User: I'm looking at a nanobody set against an M48 family metallopeptidase from Bacteroidota; the target sequence may be one domain of it. How does the starting design sit?
Target sequence: MSREVNNQCHGKKDGERVIRKWFREKAKHHFENILETTFPKFKKYSVPFPELSIRQMPTRWGSCTPKGKVILNLELVKAPKGCIEYVIIHELCHLIEHNHTKAFYDLQETIFPEWKKWKERLEYQLV
Starting nanobody: EVQLQASGGGLVQAGGSLRLSCAASGSDSDISVMAWYRQSPGKERELVAKSIFRSTSYADSVKGRFTISNDAAKNTVDLQMNSLKPEDTAVYYCNAEDLGPKIRPSDPYSVWGQGTQVTVSS

Predicted complex (target, then binder):
Amino acid sequence: MSREVNNQCHGKKDGERVIRKWFREKAKHHFENILETTFPKFKKYSVPFPELSIRQMPTRWGSCTPKGKVILNLELVKAPKGCIEYVIIHELCHLIEHNHTKAFYDLQETIFPEWKKWKERLEYQLV
Amino acid sequence: EVQLQASGGGLVQAGGSLRLSCAASGSDSDISVMAWYRQSPGKERELVAKSIFRSTSYADSVKGRFTISNDAAKNTVDLQMNSLKPEDTAVYYCNAEDLGPKIRPSDPYSVWGQGTQVTVSS
């Protein structure tokens, strides 16, 4: 925990709120770094760089909104980098191939050949 | 889980208009794909309009007459149907998809609303 967390707290509830905010900011930074290193793989498809946000979602590791924002589950930050890359790549593929067709999976496999390994690892890690 | 409720169907004369609404509710209301389908008796369910990311698409038979839109005030995805024709008579279904990677394999990709009948008289 950083010193800043403790310096901003005067009680247990305030400390917990500051720690959760700090954790979400660290997670967002981590996800943004991975998105920035991943997005160049999509350069030839002329898709816009997505806005990124973080939520706790009950059924999904990631999602895209109708407006093209990529949402990552806060709990995903606990997963290995390969799992995070898989989720980001999966959502970015939806900017090109909107549904789970053969073309979608061909695209995903072209960009990330090991995608099945990481998808399976996500399915076993939390549940 | 997401639940969908479609409304706005009814009887209308040819050339008239109707507005269908699909309300999404549940623990996660940020649904990435919303669509309207329709099904006439004896035919397969067909896509009418789809809102995905920042784009919309329409079946050729409704292009220029139907508009899918998001109503943030009501938290609905609406289908405005103008210049209705008897061939538009069908049961209309809304569909929501979240195609992101599932936490549990048993979670569904999509949810269907109950159908709403649209009848266009000549």
């Amino acid at each position: 925990m950083s010193r800043e967390v403790n310096n901003q707290c005067h009680g247990k509830k305030d400390g917990e709120r500051v720690i959760r905010k700090w954790f979400r900011e660290k997670a967002k930074h981590h996800f943004e770094n991975i998105l920035e290193t991943t997005f160049p793989k999509f350069k030839k498809y002329s898709v816009p760089f997505p806005e990124l946000s973080i939520r706790q979602m009950p059924t999904r590791w990631g999602s895209c909104t109708p407006k093209g924002k990529v949402i990552l589950n806060l709990e995903l930050v606990k997963a290995p980098k390969g799992c995070i890359e898989y989720v980001i790549i999966h959502e970015l593929c939806h900017l090109i191939e909107h549904n789970h067709t053969k073309a979608f999976y061909d695209l995903q496999e072209t960009i990330f050949p090991e995608w099945k390994k990481w998808k399976e690892r996500l399915e076993y890690q939390l549940v | 889980e997401v639940q969908l409720q479609a409304s706005g169907g009814g009887l209308v004369q040819a050339g008239g208009s109707l507005r269908l609404s699909c309300a999404a509710s549940g623990s996660d209301s940020d649904i990435s794909v919303m669509a309207w389908y329709r099904q006439s008796p004896g035919k397969e369910r067909e896509l009418v309009a789809k809102s995905i990311f920042r784009s919309t698409s329409y079946a050729d038979s409704v292009k220029g007459r139907f508009t899918i839109s998001n109503d943030a005030a009501k938290n609905t995805v609406d289908l405005q149907m103008n210049s209705l024709k008897p061939e538009d008579t069908a049961v209309y279904y809304c569909n929501a998809e979240d195609l992101g990677p599932k936490i549990r394999p048993s979670d569904p990709y999509s949810v269907w609303g109950q159908g709403t009948q649209v009848t266009v008289s000549s």

Advisor: No binder here has been made or tested; the structures and the effects on binding are all computed. The M48 family are zinc-dependent proteases, and the modelled site includes the target's His90-Glu91 and His94, on a helix. CDR3 does most of the work. Binder Asp98 pairs with target Arg60, Leu99 lies against His94 and His100, Pro101 meets Trp61, Tyr86, Val87 and His90, and Ile103 touches Thr59, Arg60 and Trp61. From CDR2, Phe53 covers Thr65, Pro66 and His98, while in CDR1 Asp30 forms a salt bridge with Arg55. This design is the first reference.

User: The first step changes CDR3: lysine 102 to aspartate, a positive charge swapped for a negative one. What happens?

Advisor: The predicted effect is strongly negative, so the reference stands. Lys102 rests against target Arg60. With Asp102 the model finds no dependable placement, so there are no new contacts to read. An acid beside Arg60 might look attractive on charge alone, so the contacts don't explain this result.

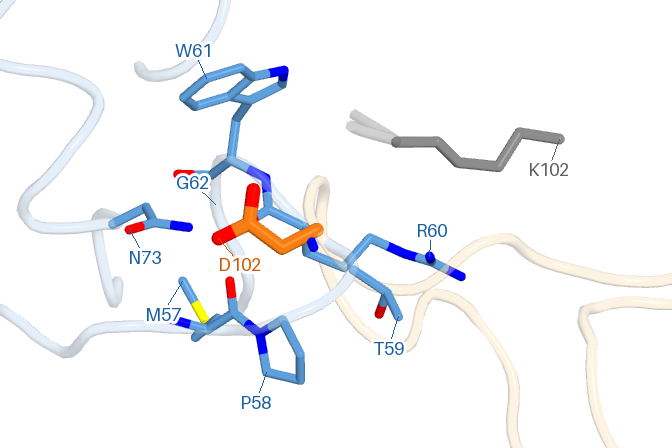
Binder lysine 102 to aspartate, laid onto the earlier pose near target Arg60 and Trp61; old side chain gray, new one orange, target residues blue. Each close-up shows one of several predicted models, with close polar atoms joined by dashes; the description keeps to bonds found in a majority of the models.

User: Next, in CDR2, isoleucine 52 to valine, one carbon shorter. Does that matter?

Advisor: Hardly: predicted affinity is essentially unchanged, and the reference is kept. Ile52 touches target His98, and Val52 does the same. Both are aliphatic, which probably explains the tie.

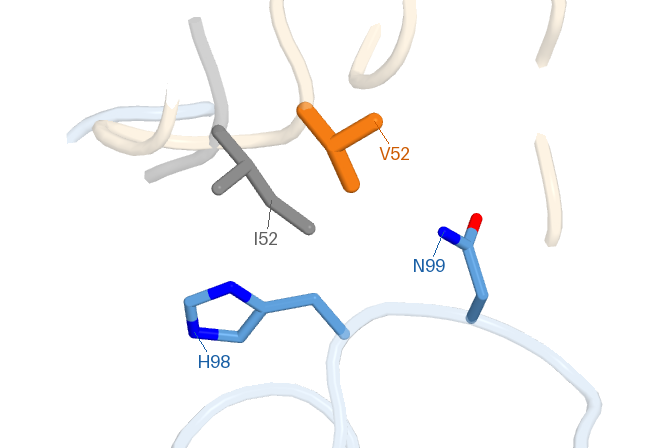
Binder isoleucine 52 to valine, with target His98 and Asn99.

User: This step pairs two CDR3 substitutions: proline 101 to valine and lysine 102 to arginine. How does the pair do?

Advisor: It outperforms the reference in silico and replaces it. Val101 keeps Pro101's contacts with target Trp61, Tyr86, Val87 and His90, and its backbone adds hydrogen bonds to Gly62 and Glu91. Arg102 only grazes Thr59, Arg60 and Trp61, where Lys102 lay against Arg60. Elsewhere, Asp98 and Gly100 lose hydrogen bonds. The extra backbone bonding at 101 may contribute, but nothing here separates the two substitutions.

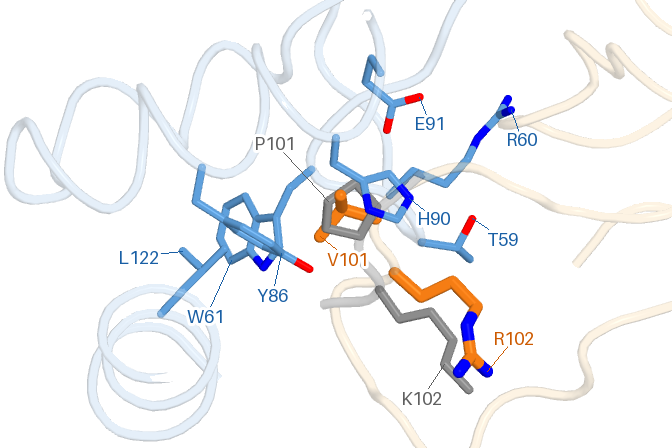
Binder proline 101 to valine and lysine 102 to arginine, with target Arg60, Trp61, Tyr86, His90 and Glu91 among the residues drawn.

User: Back in CDR2, phenylalanine 53 to tyrosine adds a hydroxyl to the ring. What is the prediction?

Advisor: Neutral, with no change of reference. Both side chains touch the same target residues: Cys64, Thr65, Pro66, His94 and His98. The aromatic ring is retained, and the hydroxyl gains no listed contact, which plausibly accounts for the result.

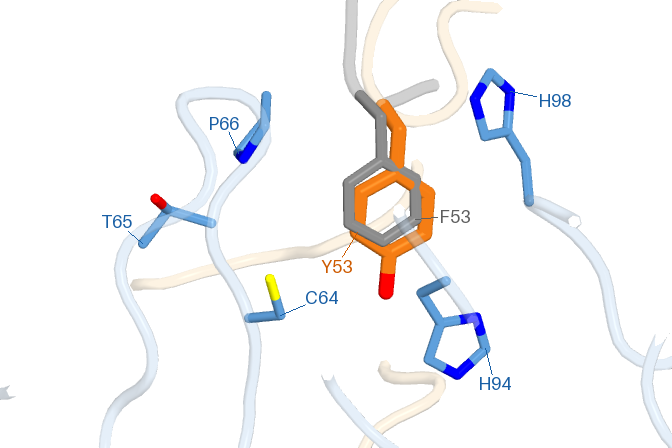
Binder phenylalanine 53 to tyrosine, with target Cys64, Thr65, Pro66, His94 and His98.

User: Now isoleucine 52 to asparagine together with valine 101 to glycine. Outcome?

Advisor: A large predicted loss; the reference holds. Ile52 touches target His98 and Asn99, and Val101 sits among Trp61, Tyr86, Val87 and His90. The model cannot place the double variant reliably. Both substitutions remove hydrophobic surface, a likely problem, but their shares cannot be divided.

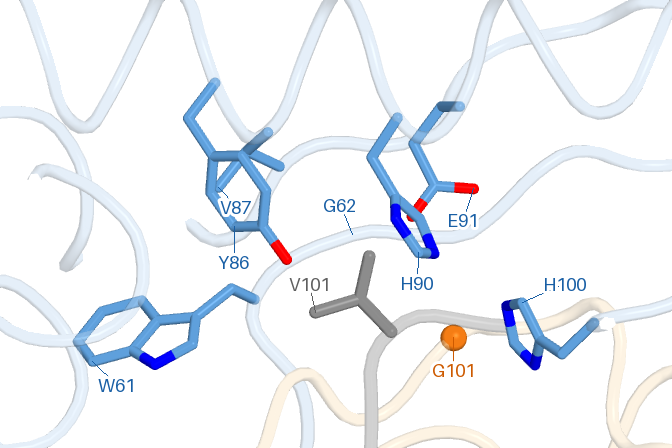
Binder valine 101 to glycine, with target Trp61, Gly62, Tyr86, Val87, His90, Glu91 and His100.

User: Aspartate 107 to asparagine, late in CDR3, trades a charge for a neutral amide. Any effect?

Advisor: None to speak of in the predictions, so the reference remains. Asp107 merely brushes target Thr59, and Asn107 has no lasting contact. A side chain this peripheral probably has little to lose.

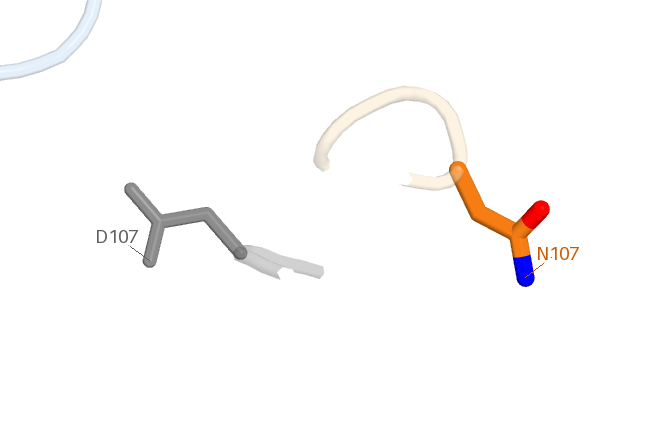
Binder aspartate 107 to asparagine; no target residue is close enough to be drawn.

User: Two leucines enter CDR3 next: glycine 100 to leucine and arginine 102 to leucine. How do they fare?

Advisor: The pair is computed to be highly unfavorable and is dropped. Gly100 skims target Gly62, Ser63, His90 and Glu91, while Arg102 grazes Thr59, Arg60 and Trp61. No trustworthy pose emerges for the variant. Leucine's bulk at 100 is one possible cause, but the change at 102 is a confounder.

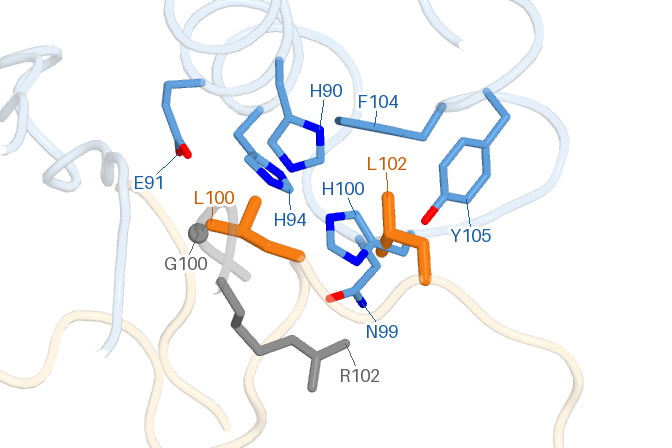
Binder glycine 100 and arginine 102 to leucine, laid onto the earlier pose, with target His90, Glu91, His94 and His100 among the residues drawn.

User: What about aspartate 30 to glutamate in CDR1 along with valine 101 to aspartate in CDR3?

Advisor: This variant underperforms badly in silico, leaving the reference in place. Asp30 has a salt bridge with target Arg55, and Val101 sits in its largely hydrophobic surroundings, near Glu91. The model loses confidence in the complex. Glu30 keeps the negative charge, so a new acid at 101, near Glu91, is the likelier culprit, though that is unproven.

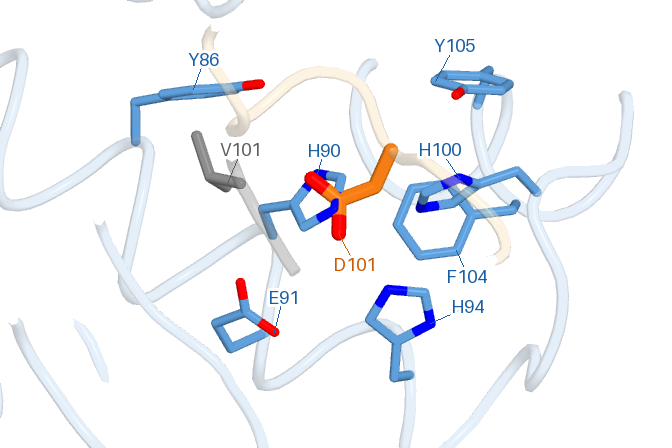
Binder valine 101 to aspartate, laid onto the earlier pose, with target Tyr86, His90, Glu91 and His94 among the residues drawn.

User: Aspartate 98 to glycine strips a charged side chain from CDR3. Is that costly?

Advisor: Not by these predictions, which rate the two about equal; the reference is unchanged. Asp98 lies against target Arg60. Gly98 has no side chain to do so, but its backbone hydrogen-bonds to Arg60, as does that of Gly100. Val101 loses its bond with Gly62. The new backbone bonds may offset the lost side chain.

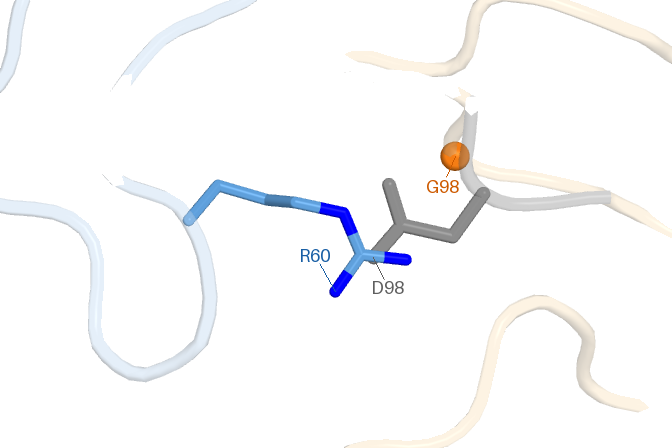
Binder aspartate 98 to glycine, with target Arg60.

User: Serine 32 to arginine places a long, positive side chain in CDR1. Better or worse?

Advisor: Predicted affinity is higher, and this becomes the reference. Position 32 itself explains little: Ser32 skims target Cys64 and Pro66, and Arg32 only Pro66. Elsewhere, binder Asp30 gains a salt bridge with Lys69, Phe53 reaches Leu95, and the backbone of Asp98 bonds to Arg60, while Pro105 leaves Glu123. The benefit may come through these indirect shifts.

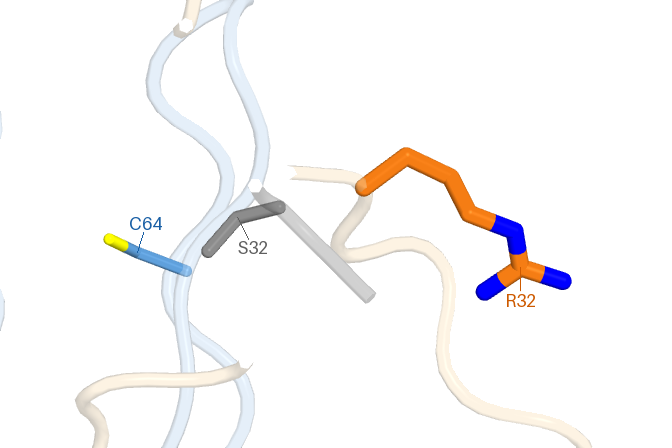
Binder serine 32 to arginine, with target Cys64.

User: Glycine 100 to aspartate is tried alone. What does the model say?

Advisor: The predicted effect is sharply negative, and the reference survives. Gly100 sits close to target Arg60, Gly62, Ser63, His90 and Glu91. Asp100 yields no reliable pose. There is probably little room here for any side chain.

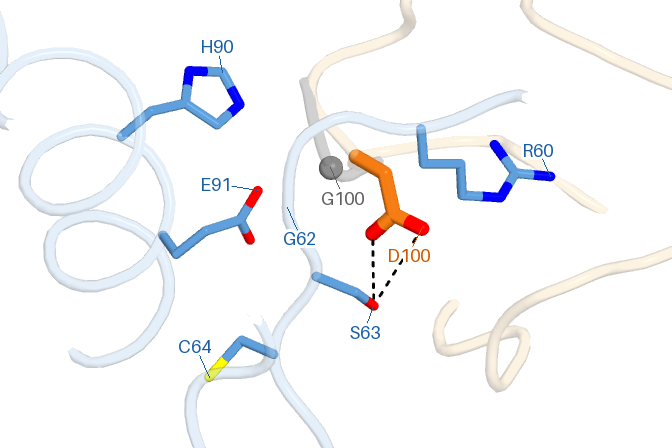
Binder glycine 100 to aspartate, with target Arg60, Gly62, Ser63, Cys64, His90 and Glu91.

User: Position 53 again, now phenylalanine to isoleucine, an aromatic ring for a smaller branched chain. Result?

Advisor: A large predicted gain, and a new reference. Phe53 spreads over target Cys64, Thr65, Pro66, His94, Leu95 and His98; Ile53 touches Pro66, Gly68 and His98. Binder Asp30 also loses its salt bridge with Lys69, and Arg32 comes near the like-charged Arg60. None of this accounts for so large a gain, so the cause stays open.

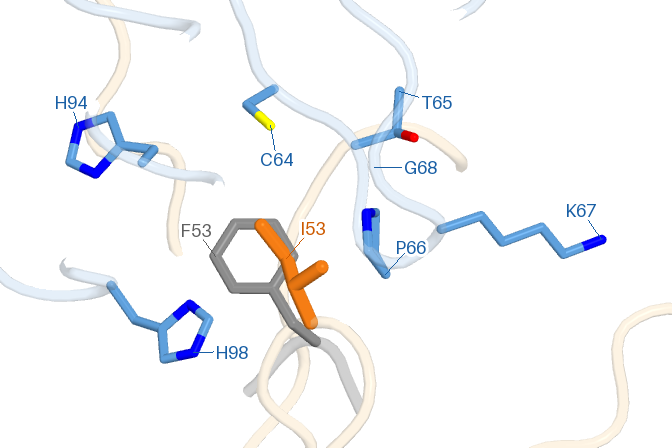
Binder phenylalanine 53 to isoleucine, with target Thr65, Pro66, Gly68, His94 and His98 among the residues drawn.

User: And isoleucine 53 to leucine, the same atoms branched differently?

Advisor: The two are predicted to be on a par, so Ile53 stays in the reference. Leu53 touches target Leu95 and His98 and shares a backbone hydrogen bond with Pro66, whereas binder Lys50 loses its bond to Asn99. Similar size and greasiness probably make the two interchangeable.

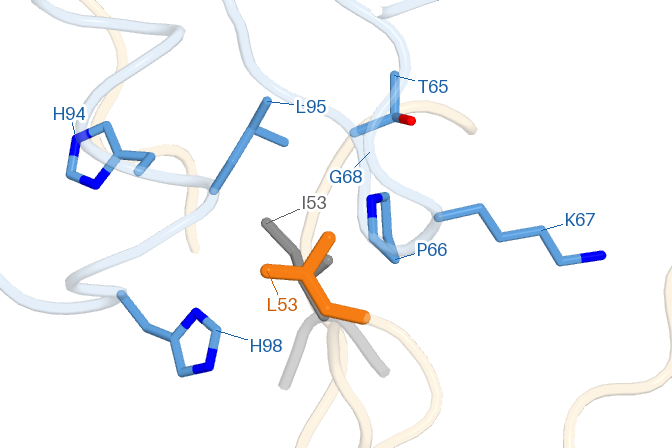
Binder isoleucine 53 to leucine, with target Pro66, Gly68, His94, Leu95 and His98 among the residues drawn.

User: In CDR1, aspartate 28 to proline. How does that turn out?

Advisor: It is computed to be very unfavorable, and the reference is retained. Asp28 has a salt bridge with target Arg55; Pro28 has no lasting contact. Binder Ile31 also leaves Thr65, and Arg32 is no longer near Arg60. Losing the negative charge opposite Arg55 is the likely reason.

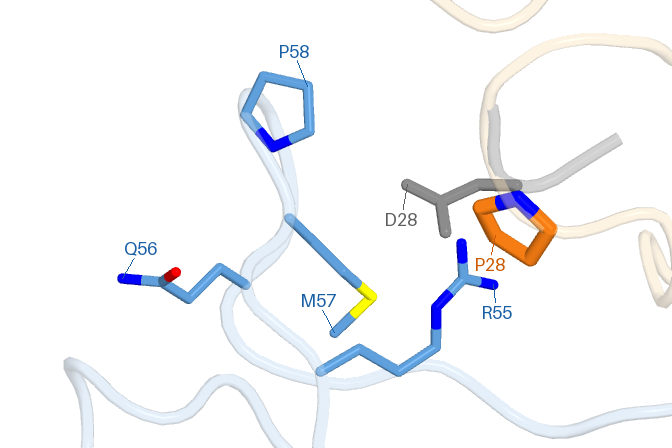
Binder aspartate 28 to proline, with target Arg55, Gln56, Met57 and Pro58.

User: Two CDR3 hydrophobics change size: leucine 99 to valine and valine 101 to leucine. Does the pair work?

Advisor: No, predicted affinity is far lower, and the reference stays put. Leu101 keeps all of Val101's listed contacts. Val99, however, touches only target His94, losing Asn99 and His100, and its backbone no longer bonds to His90 or His100. Binder Lys50 also loses its bond to Asn99. The shorter side chain at 99 is the suspect, but the paired design cannot confirm it.

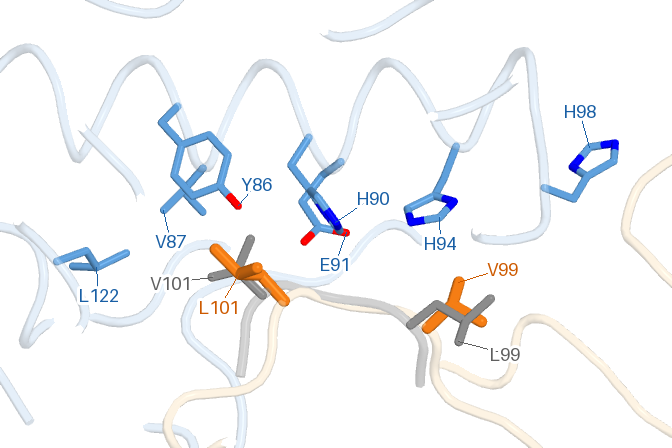
Binder leucine 99 to valine and valine 101 to leucine, with target Tyr86, Val87, His90, Glu91 and His94 among the residues drawn.

User: Then aspartate 28 to phenylalanine with glycine 100 to phenylalanine. What is predicted?

Advisor: A severe loss, so the reference does not move. Asp28 pairs with target Arg55, and Gly100 sits close to Arg60, Gly62, Ser63, His90 and Glu91. The model gives no dependable pose with both phenylalanines. Lost charge at 28 and added bulk at 100 could each contribute; the step doesn't tell them apart.

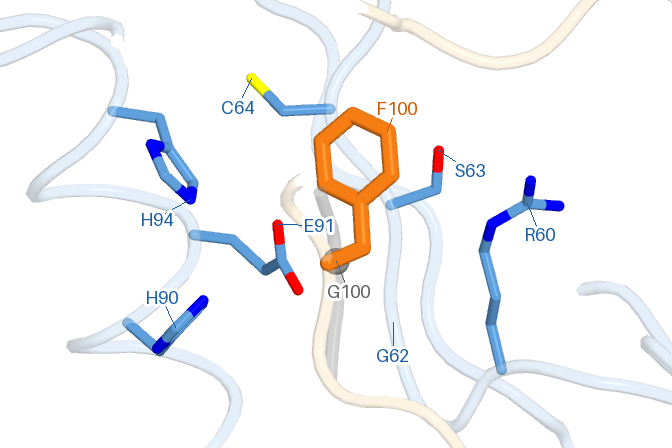
Binder glycine 100 to phenylalanine, with target Arg60, Gly62, Ser63, His90, Glu91 and His94 among the residues drawn.

User: So which design comes out on top?

Advisor: The one carrying Arg32, Ile53, Val101 and Arg102, predicted to be far better than the start.
Final nanobody: EVQLQASGGGLVQAGGSLRLSCAASGSDSDIRVMAWYRQSPGKERELVAKSIIRSTSYADSVKGRFTISNDAAKNTVDLQMNSLKPEDTAVYYCNAEDLGVRIRPSDPYSVWGQGTQVTVSS

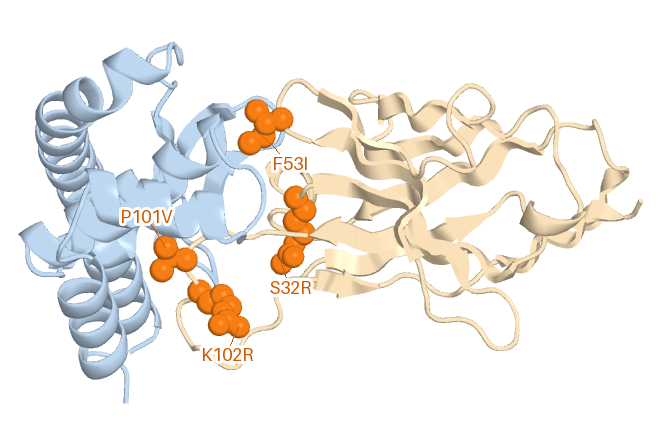
The whole final complex, target pale blue and binder pale orange, with the side chains that differ from the start as orange spheres.

User: What does this target want from a binder?

Advisor: The predictions favor a CDR3 that fits closely around target Trp61, His90 and His94. Position 100 should stay glycine: aspartate alone fails, and leucine and phenylalanine fail in pairs. At 101, a compact hydrophobe such as valine suits the surroundings of Trp61, Tyr86 and Val87; glycine and aspartate appear only in failed pairs. Leucine is the safe choice at 99, with the case against valine still confounded. At 102, keep a positive charge and avoid aspartate.

In CDR1, an acid at 28 facing Arg55 looks important, and arginine at 32 is favored, though its own contacts don't show why. In CDR2, position 53 favors isoleucine or leucine over an aromatic, and 52 accepts isoleucine or valine; asparagine there is doubtful. Positions 98 and 107 tolerate glycine and asparagine respectively, so their acids look optional. Above all, avoid bulk at 100 and be wary of burying charge at 101.